# Mutating an antibody Fv against a RelE/ParE family toxin

The target is a RelE/ParE family toxin from a type II toxin-antitoxin system of Chroococcales, possibly a single domain of it.

Target sequence: MTYKVRLTAKANKVYSEADPILKKKIAKCLKLLQETPKNYPQIKALKGEFAGKYRFRVGDYRVIYTVDDSQSQVIVLLIEHRNQAYRQ

Starting Fv: VH: EVQLEESGPELVRPGTSVKISCKASGYTFARYSMGWVKQRPGHGFEWIGDIDPAIDDVTNNEKFRGKAILTADTSSSTAYMQLSSLTSEDSAVYFCARELGSIDALDYWGQGTSVTVSS VL: DIVLTQAAFSNPVTLGASASISCRSSKSLLDSDGDNYLYWYLQKPGQSPQLLIYQASNRFSGAPDRFSGSGSGTDFTLRISRVEAEDVGVYYCAQNYDLPVTFGGGTKLEIK

Modelled complex:
Amino acid sequence: MTYKVRLTAKANKVYSEADPILKKKIAKCLKLLQETPKNYPQIKALKGEFAGKYRFRVGDYRVIYTVDDSQSQVIVLLIEHRNQAYRQ
Amino acid sequence: EVQLEESGPELVRPGTSVKISCKASGYTFARYSMGWVKQRPGHGFEWIGDIDPAIDDVTNNEKFRGKAILTADTSSSTAYMQLSSLTSEDSAVYFCARELGSIDALDYWGQGTSVTVSS
Amino acid sequence: DIVLTQAAFSNPVTLGASASISCRSSKSLLDSDGDNYLYWYLQKPGQSPQLLIYQASNRFSGAPDRFSGSGSGTDFTLRISRVEAEDVGVYYCAQNYDLPVTFGGGTKLEIK
Repeated sequence: MTYKVRLTAKANKVYSEADPILKKKIAKCLKLLQETPKNYPQIKALKGEFAGKYRFRVGDYRVIYTVDDSQSQVIVLLIEHRNQAYRQ
Repeated sequence: EVQLEESGPELVRPGTSVKISCKASGYTFARYSMGWVKQRPGHGFEWIGDIDPAIDDVTNNEKFRGKAILTADTSSSTAYMQLSSLTSEDSAVYFCARELGSIDALDYWGQGTSVTVSS
Repeated sequence: DIVLTQAAFSNPVTLGASASISCRSSKSLLDSDGDNYLYWYLQKPGQSPQLLIYQASNRFSGAPDRFSGSGSGTDFTLRISRVEAEDVGVYYCAQNYDLPVTFGGGTKLEIK
């Protein structure tokens, strides 16, 4: 079963501008999200104001996304540095 | 049953290197990060870093950059930490510990590897 | 780095009594997702650490129900009801709010 992974403009800007090493790591993450966007032990389901969202750790960055099982779609909302990602 | 089996004790001389292994069993190795932690009497625990084999990602504590090199071999389900340029400050017990990312915790720990650096 | 402060020793406790162990963080560990990134580990004599409490108040699988965690932000407490001989060891708090992951200095629980 395969999900379609789409990035928001904000997330895509970070991805496209990432250095080659980080870009490769993010690409591997996006590939994993196509196959198993919720059934991966390193994925965290978020709470509070981020309820209904998930995160995947990539280096010092976090990939924050939603999963729509009815449409088999993952939307990557944000790719942000760990020390910034969840801060109020 | 999750088990992490570390390599045996090391007695080594200053200026040399040592490589500690951590063999995992009872789970799918590549699906979890492996952390490394140093314990010295009077210094408590210091986190060294972790490795995520699925995306080829290593995160280091800045204190250990250049000191500890973390690698993993998914075909043998084994994580490694190499310590270089050893000094007496590196004498410690070193633990590998599996990271459960859904709760951001170190949920299972190896038995520890004692490293003693002496002239 | 985030500093976690623990007293080195608890007051010695009688078997069957309750004990409390405090942890204070130099920075709030409460994230906007509603979780406190504070963890409790027990290292029994001669053993590896074991996870007891994750995210301040949730018992990890296999931790006895006499262990409970509370607190938020910068002040956290581990409570042990009906202390047993097997609870002897050093209790560490740890944080994973910011890198690097850091640990408290540990609090030794002693039985009278």

The site spans helices, strands and loops. It is rich in basic residues, including Lys25, Lys28, Lys44, Lys47, Arg55, Arg57, Arg82 and Arg87, and also presents Tyr40, Pro41 and Gln42.

Antibody residues are labelled VH or VL and numbered sequentially along each chain; unlabelled residues belong to the target. All structures and binding effects are predictions from modelled interfaces, not measurements.

## VH p.Ser102Leu and VL p.Asp31Ile

VH Ser102, in CDR-H3, shares a backbone hydrogen bond with Pro41, while VL Asp31, in CDR-L1, rests against Tyr86. The mutant's predicted grip on the target loosens sharply. No reliable complex emerges, and this pair alone cannot tell us which mutation is responsible.

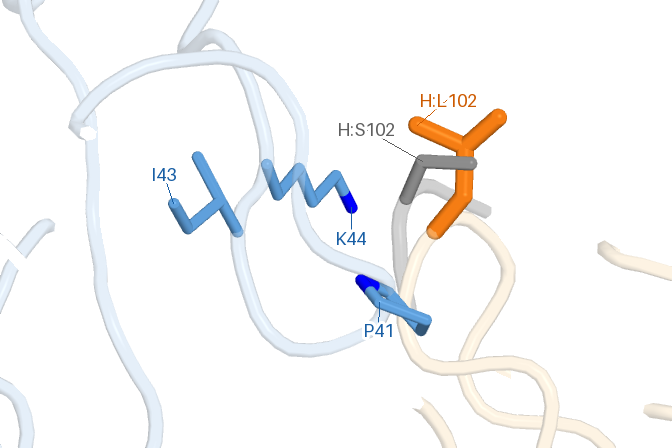
VH p.Ser102Leu near Pro41, Ile43 and Lys44, with the old side chain gray, the new one orange and target residues blue. Each close-up shows one of several predicted models, with close polar atoms joined by dashes; some don't hold up in repeat predictions, and the text doesn't count them.

## VH p.Ile55Lys

VH Ile55, in CDR-H2, lies against Lys28 and Val58. Lysine here may render the binder far less potent than the best design so far, the model predicts. The placement becomes uncertain, plausibly because a hydrophobic contact gives way to a positive charge beside Lys28.

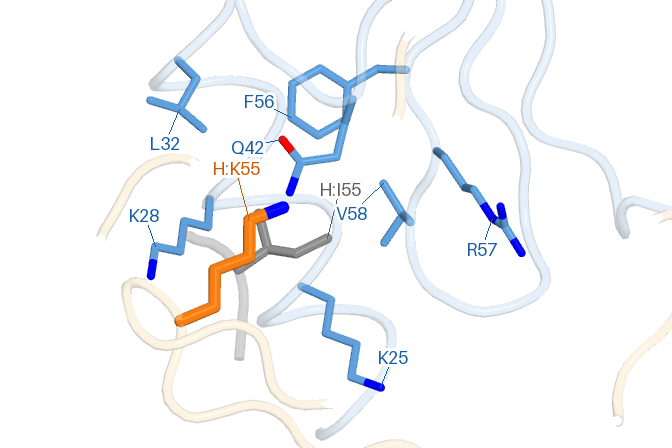
VH p.Ile55Lys near Lys28, Phe56 and Val58.

## VH p.Gly101Leu and VL p.Leu99Arg

The backbone of VH Gly101 hydrogen-bonds to Gln42 and Arg55; VL Leu99, in CDR-L3, contacts Arg82. If both mutations are introduced, the predicted verdict is severe impairment. The model finds no convincing arrangement. Crowding in CDR-H3 or repulsion from Arg82 could each contribute.

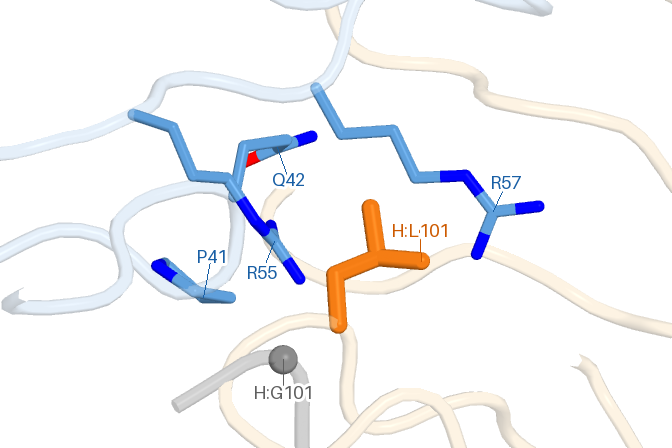
VH p.Gly101Leu near Gln42, Arg55 and Arg57.

## VH p.Ser102Leu

Now VH Ser102, the backbone partner of Pro41, changes alone. The computed verdict is strongly detrimental. Again no reliable complex forms, so this mutation suffices to explain the earlier double mutant. Leucine may be too bulky where the two backbones meet.

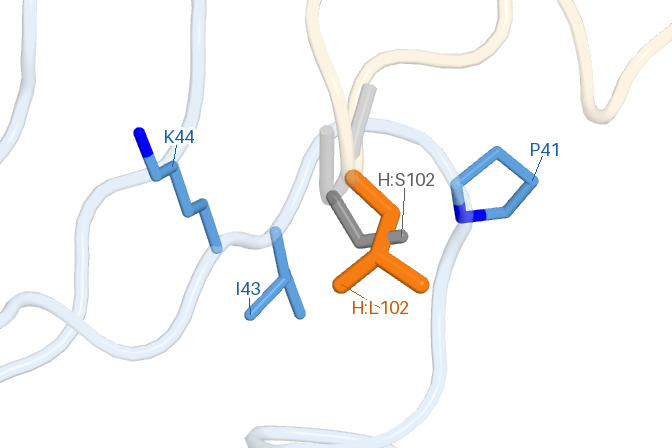
VH p.Ser102Leu near Pro41, Ile43 and Lys44.

## VL p.Leu99Asp

Aspartate replaces the leucine that leans on Arg82. The predicted grip loosens greatly, leaving no trustworthy binding geometry. Although an acid could pair with Arg82, Asp60 is also nearby and may repel it.

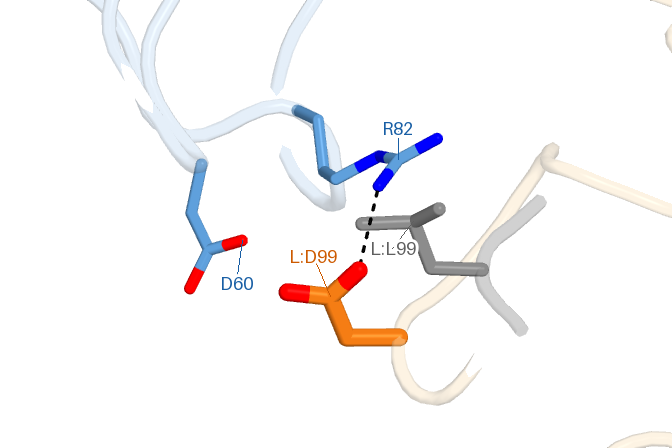
VL p.Leu99Asp near Asp60 and Arg82.

## VH p.Thr59His and VL p.Ser32Trp

VH Thr59 grazes Gly59 and Asp60. VL Ser32 hydrogen-bonds to the backbones of Glu49 and Tyr86 and touches Gln88. These mutations are predicted to render the binder far less potent, and its position becomes uncertain. Both add bulk, so either might obstruct the approach.

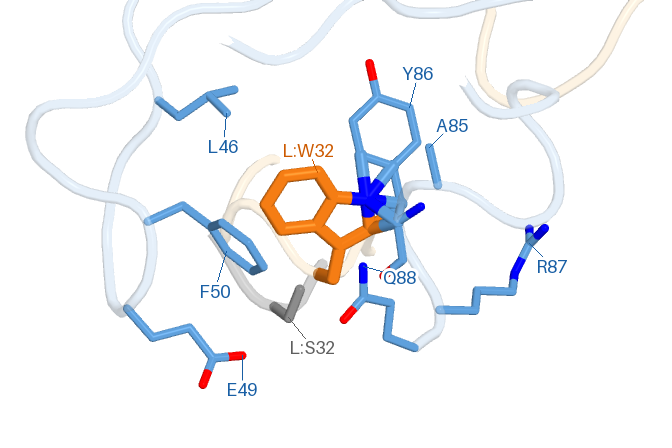
VL p.Ser32Trp near Glu49, Tyr86 and Gln88.

## VH p.Asp57Ser and VL p.Leu99Ser

VH Asp57 forms a salt bridge with Lys25 and a hydrogen bond to the Gly59 backbone; VL Leu99 contacts Arg82. If both become serine, the predicted verdict is a large improvement. This mutant becomes the best design so far.

VH Ser57 keeps the Gly59 bond and rests against Lys25, while VL Ser99 only brushes Asp60, Arg82 and Asn83. Hydrogen bonds from VH Ala30 to Tyr40 and VH Arg31 to Asn39 disappear. These losses do not explain the gain. Smaller side chains may seat the Fv better, but neither mutation can be credited separately.

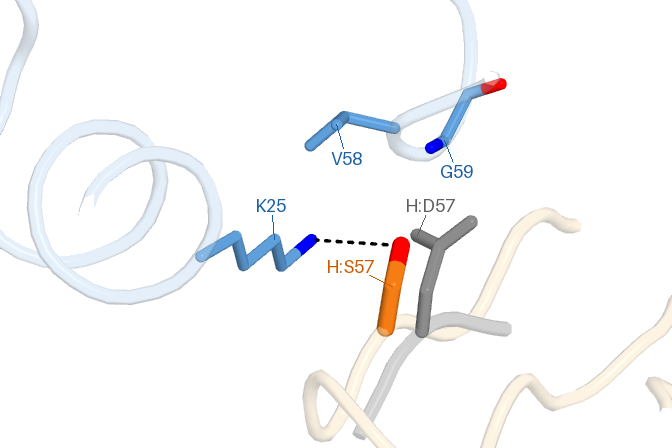
VH p.Asp57Ser near Lys25, Val58 and Gly59.

## VH p.Tyr32Trp and VL p.Asn96Asp

VH Tyr32, in CDR-H1, sits against Pro41, and VL Asn96 hydrogen-bonds to Arg82. Against the serine-containing design, the computed verdict is detrimental.

The tryptophan still meets Pro41, and the aspartate gains salt bridges to Arg57 and Arg82. Elsewhere, VL Ser99 gains a hydrogen bond to Asp60, while VL Asp33 loses its backbone bond to Lys47. Added salt bridges evidently do not guarantee a better prediction.

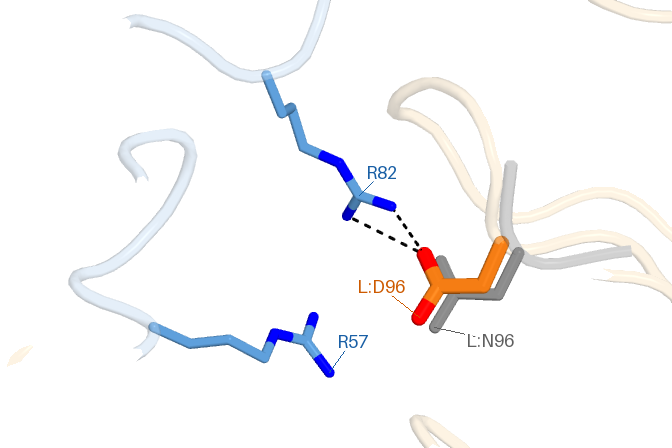
VL p.Asn96Asp near Arg57 and Arg82.

## VH p.Gly101Glu

VH Gly101 now makes backbone hydrogen bonds with Pro41, Gln42 and Arg55. The mutant's modelled grip loosens drastically, with no dependable complex. Despite the neighboring arginines, glutamate fares like the earlier leucine-containing pair, suggesting that the loop needs glycine's small size or flexibility.

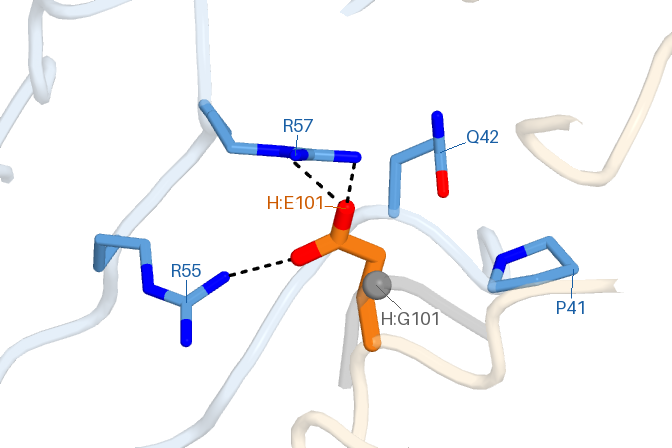
VH p.Gly101Glu near Pro41, Gln42, Arg55 and Arg57.

## VH p.Asp56Leu and VH p.Thr59Val

VH Asp56 pairs with Lys28, and VH Thr59 skims Gly59 and Asp60. Together the mutations are expected to render the binder much less potent.

Leucine touches Lys28 and valine touches Gly59, but the salt bridge is gone. VH Ile55 also loses Phe56, and VH Gly101 its bond to Gln42. The missing charge pair is a plausible, though unisolated, cause.

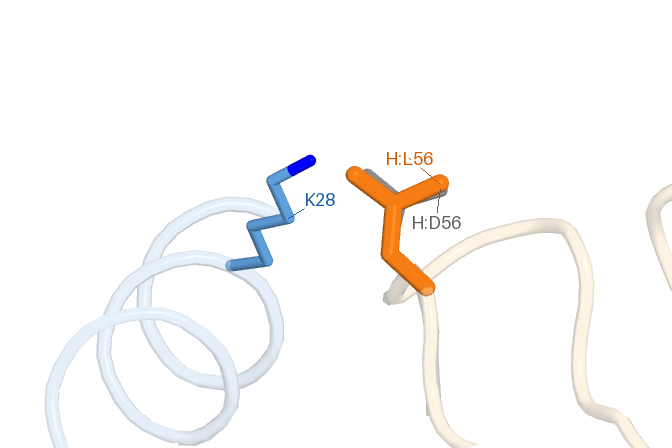
VH p.Asp56Leu beside Lys28.

## VH p.Ser57Tyr and VH p.Leu100Asp

VH Ser57 contacts Lys25 and the Gly59 backbone; VH Leu100 lies against Pro41. If both are mutated, the predicted verdict is major impairment. No credible complex appears. Tyrosine may crowd its site, or aspartate may suit the nonpolar proline ring poorly.

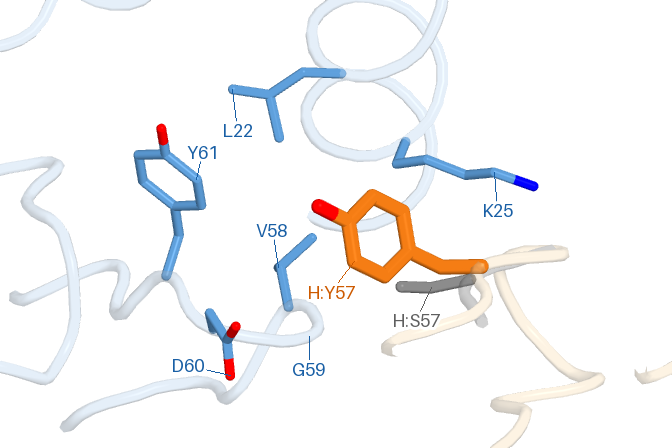
VH p.Ser57Tyr near Lys25, Val58 and Gly59.

## VH p.Ser33Leu

VH Ser33 hydrogen-bonds to Gln42. The computed verdict on leucine is inconsequential, so it is not carried forward.

Leucine makes a nonpolar contact with Gln42 instead. VH Ser57 trades its Gly59 bond for one to Lys25, and VL Lys27 no longer sits close to the like-charged Arg87. The original hydrogen bond seems dispensable.

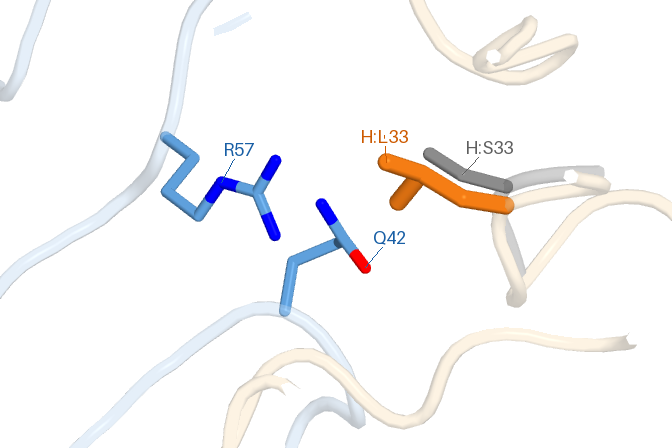
VH p.Ser33Leu near Gln42 and Arg57.

## VL p.Asp33Leu

VL Asp33 forms a salt bridge with Lys44, shares a backbone bond with Lys47, and touches Leu46 and Tyr86. The mutant's predicted grip loosens considerably.

Leucine nestles against Leu46, Phe50 and Tyr86, but both polar interactions vanish, as does the contact between VH Ile55 and Phe56. Hydrophobic packing apparently cannot replace the acid here.

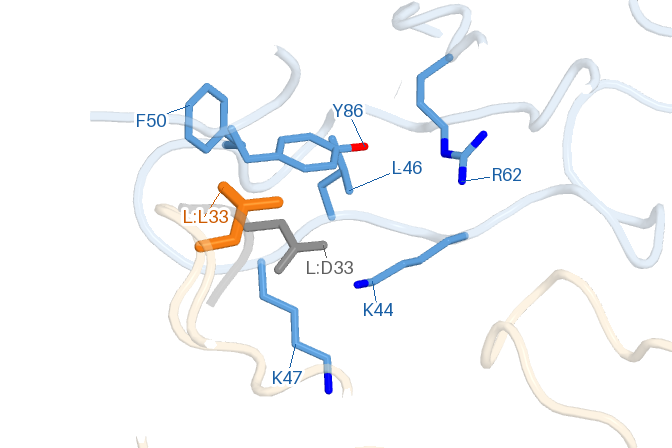
VL p.Asp33Leu near Lys44, Leu46, Lys47, Phe50 and Tyr86.

## VH p.Ser33Ala

This mutation removes the hydroxyl from VH Ser33, the hydrogen-bond partner of Gln42. The model predicts a more potent binder, and the mutant becomes the best design so far.

Alanine makes only glancing contact with Gln42 and Arg57, so no new interaction explains the gain. Perhaps it avoids the cost of burying a hydroxyl without adding leucine's bulk.

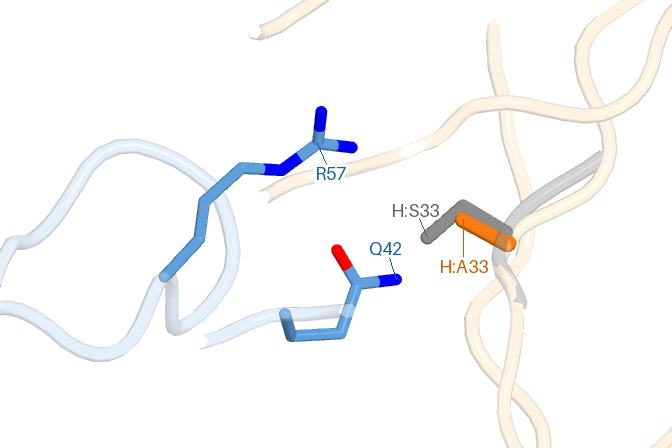
VH p.Ser33Ala near Gln42 and Arg57.

## VH p.Arg31Ile and VL p.Asp98Ser

VH Arg31 lies against Tyr40 and Pro41; VL Asp98 forms a salt bridge with Arg87. If both mutations join the alanine-containing design, the predicted verdict is essentially no change, and neither is kept.

Isoleucine preserves both contacts, while serine gives up the bridge and just reaches Arg82 and Asn83. Either both positions are tolerant or the effects cancel.

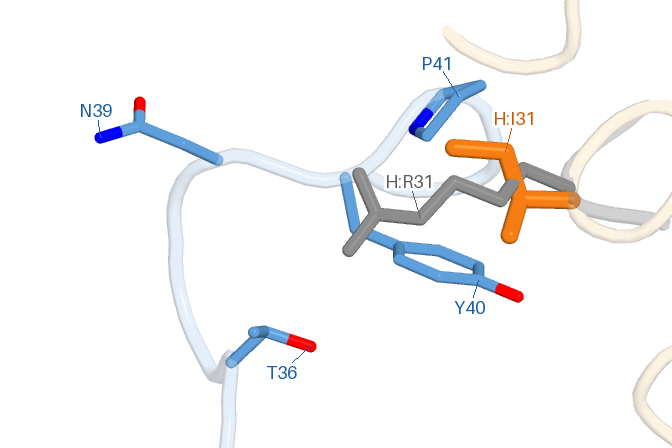
VH p.Arg31Ile near Asn39, Tyr40 and Pro41.

## VH p.Tyr32Phe and VL p.Tyr97Trp

VH Tyr32 contacts Pro41, while VL Tyr97 both rests on Arg87 and hydrogen-bonds to it. The computed verdict is detrimental.

Both new rings keep their packing partners, but the bond to Arg87 is lost. That may be the cost, although the VH mutation also removes a hydroxyl.

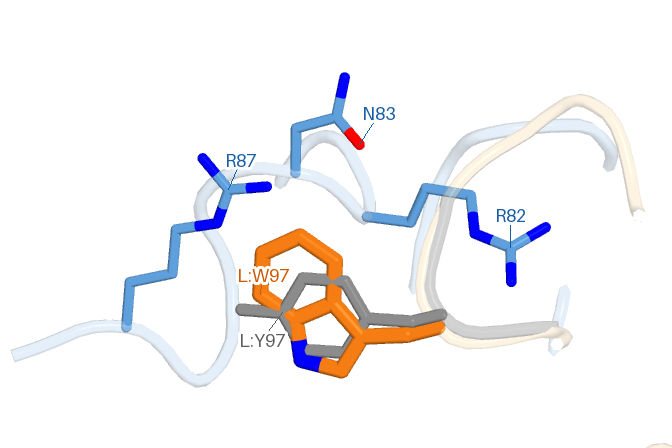
VL p.Tyr97Trp near Arg82, Asn83 and Arg87.

## VH p.Ala54Glu and VL p.Asp31Tyr

VH Ala54 lightly touches Lys28, Leu32 and Tyr40, and VL Asp31 now just grazes Arg87. The mutant's predicted grip loosens.

Glutamate contacts Leu32 and hydrogen-bonds to Tyr40, and tyrosine meets Tyr86. Hydrogen bonds also appear from VH Asp52 to Gln42 and VH Ser57 to Lys25. These added contacts leave the decline unexplained.

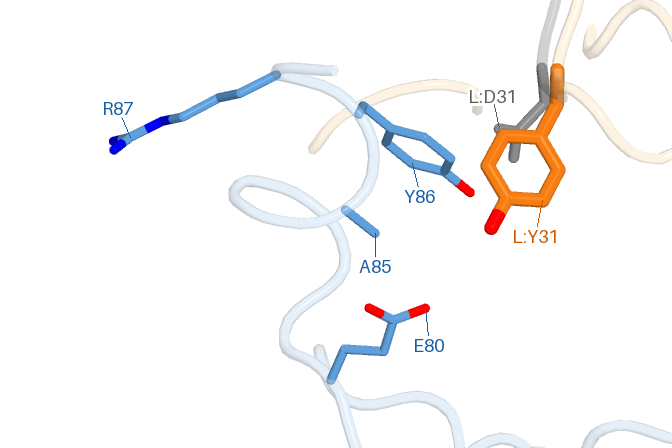
VL p.Asp31Tyr near Tyr86 and Arg87.

## VH p.Tyr32Leu and VH p.Asp104Tyr

VH Tyr32 sits against Pro41, and VH Asp104 forms a salt bridge with Arg55. The mutations are predicted to render the binder far less potent.

Leucine retains the Pro41 contact, while tyrosine lies against Arg55 and Arg57 without balancing their charge. The lost bridge is a likely contributor, though every mutant altering VH Tyr32 has also declined.

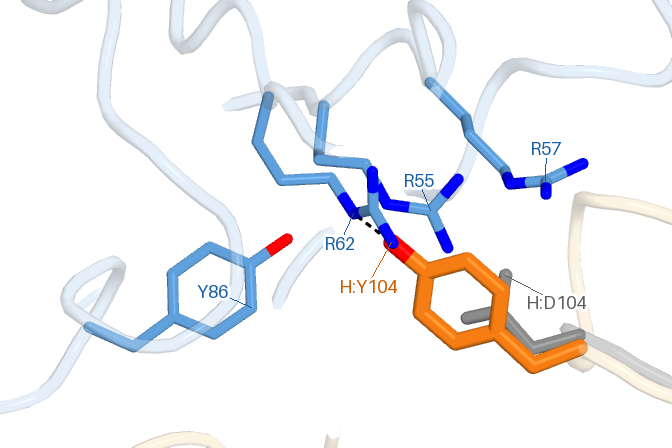
VH p.Asp104Tyr near Arg55 and Arg57.

## What this target wants from a binder

The best design overall carries VH p.Ser33Ala, VH p.Asp57Ser and VL p.Leu99Ser. Its interface is confidently modelled, and its predicted binding is far better than that of the starting Fv.

Final Fv: VH: EVQLEESGPELVRPGTSVKISCKASGYTFARYAMGWVKQRPGHGFEWIGDIDPAIDSVTNNEKFRGKAILTADTSSSTAYMQLSSLTSEDSAVYFCARELGSIDALDYWGQGTSVTVSS VL: DIVLTQAAFSNPVTLGASASISCRSSKSLLDSDGDNYLYWYLQKPGQSPQLLIYQASNRFSGAPDRFSGSGSGTDFTLRISRVEAEDVGVYYCAQNYDSPVTFGGGTKLEIK

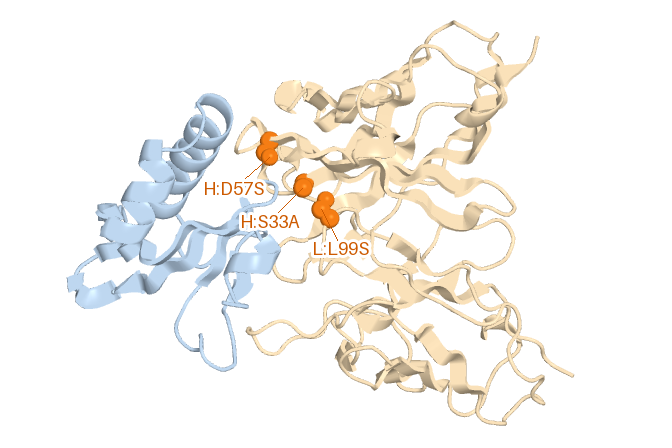
The final complex, with the target pale blue, the binder pale orange and side chains that differ from the start as orange spheres.

The predictions favor keeping the acids that face this basic surface: VL Asp33 at Lys44 and, on evidence from double mutants, VH Asp56 at Lys28 and VH Asp104 at Arg55. VH Asp50 and VH Glu99 pair with Arg57, and VL Asp35 with Lys44 and Lys47, but these are untested.

They also favor small residues: VH Gly101 and VH Ser102 where backbone bonds form, alanine at VH position 33, and serines together at VH 57 and VL 99. Hydrophobic VH Ile55 suits Phe56 and Val58. More tentatively, VH Tyr32 and VH Leu100 suit Pro41, while VL Asn96 and VL Tyr97 supply hydrogen bonds to Arg82 and Arg87.

The predictions discourage bulk at VH 101 and 102, lysine at VH 55, aspartate at VL 99, and hydrophobic replacements for the key acids. Extra contacts alone are a poor guide; charge and size appear to matter position by position.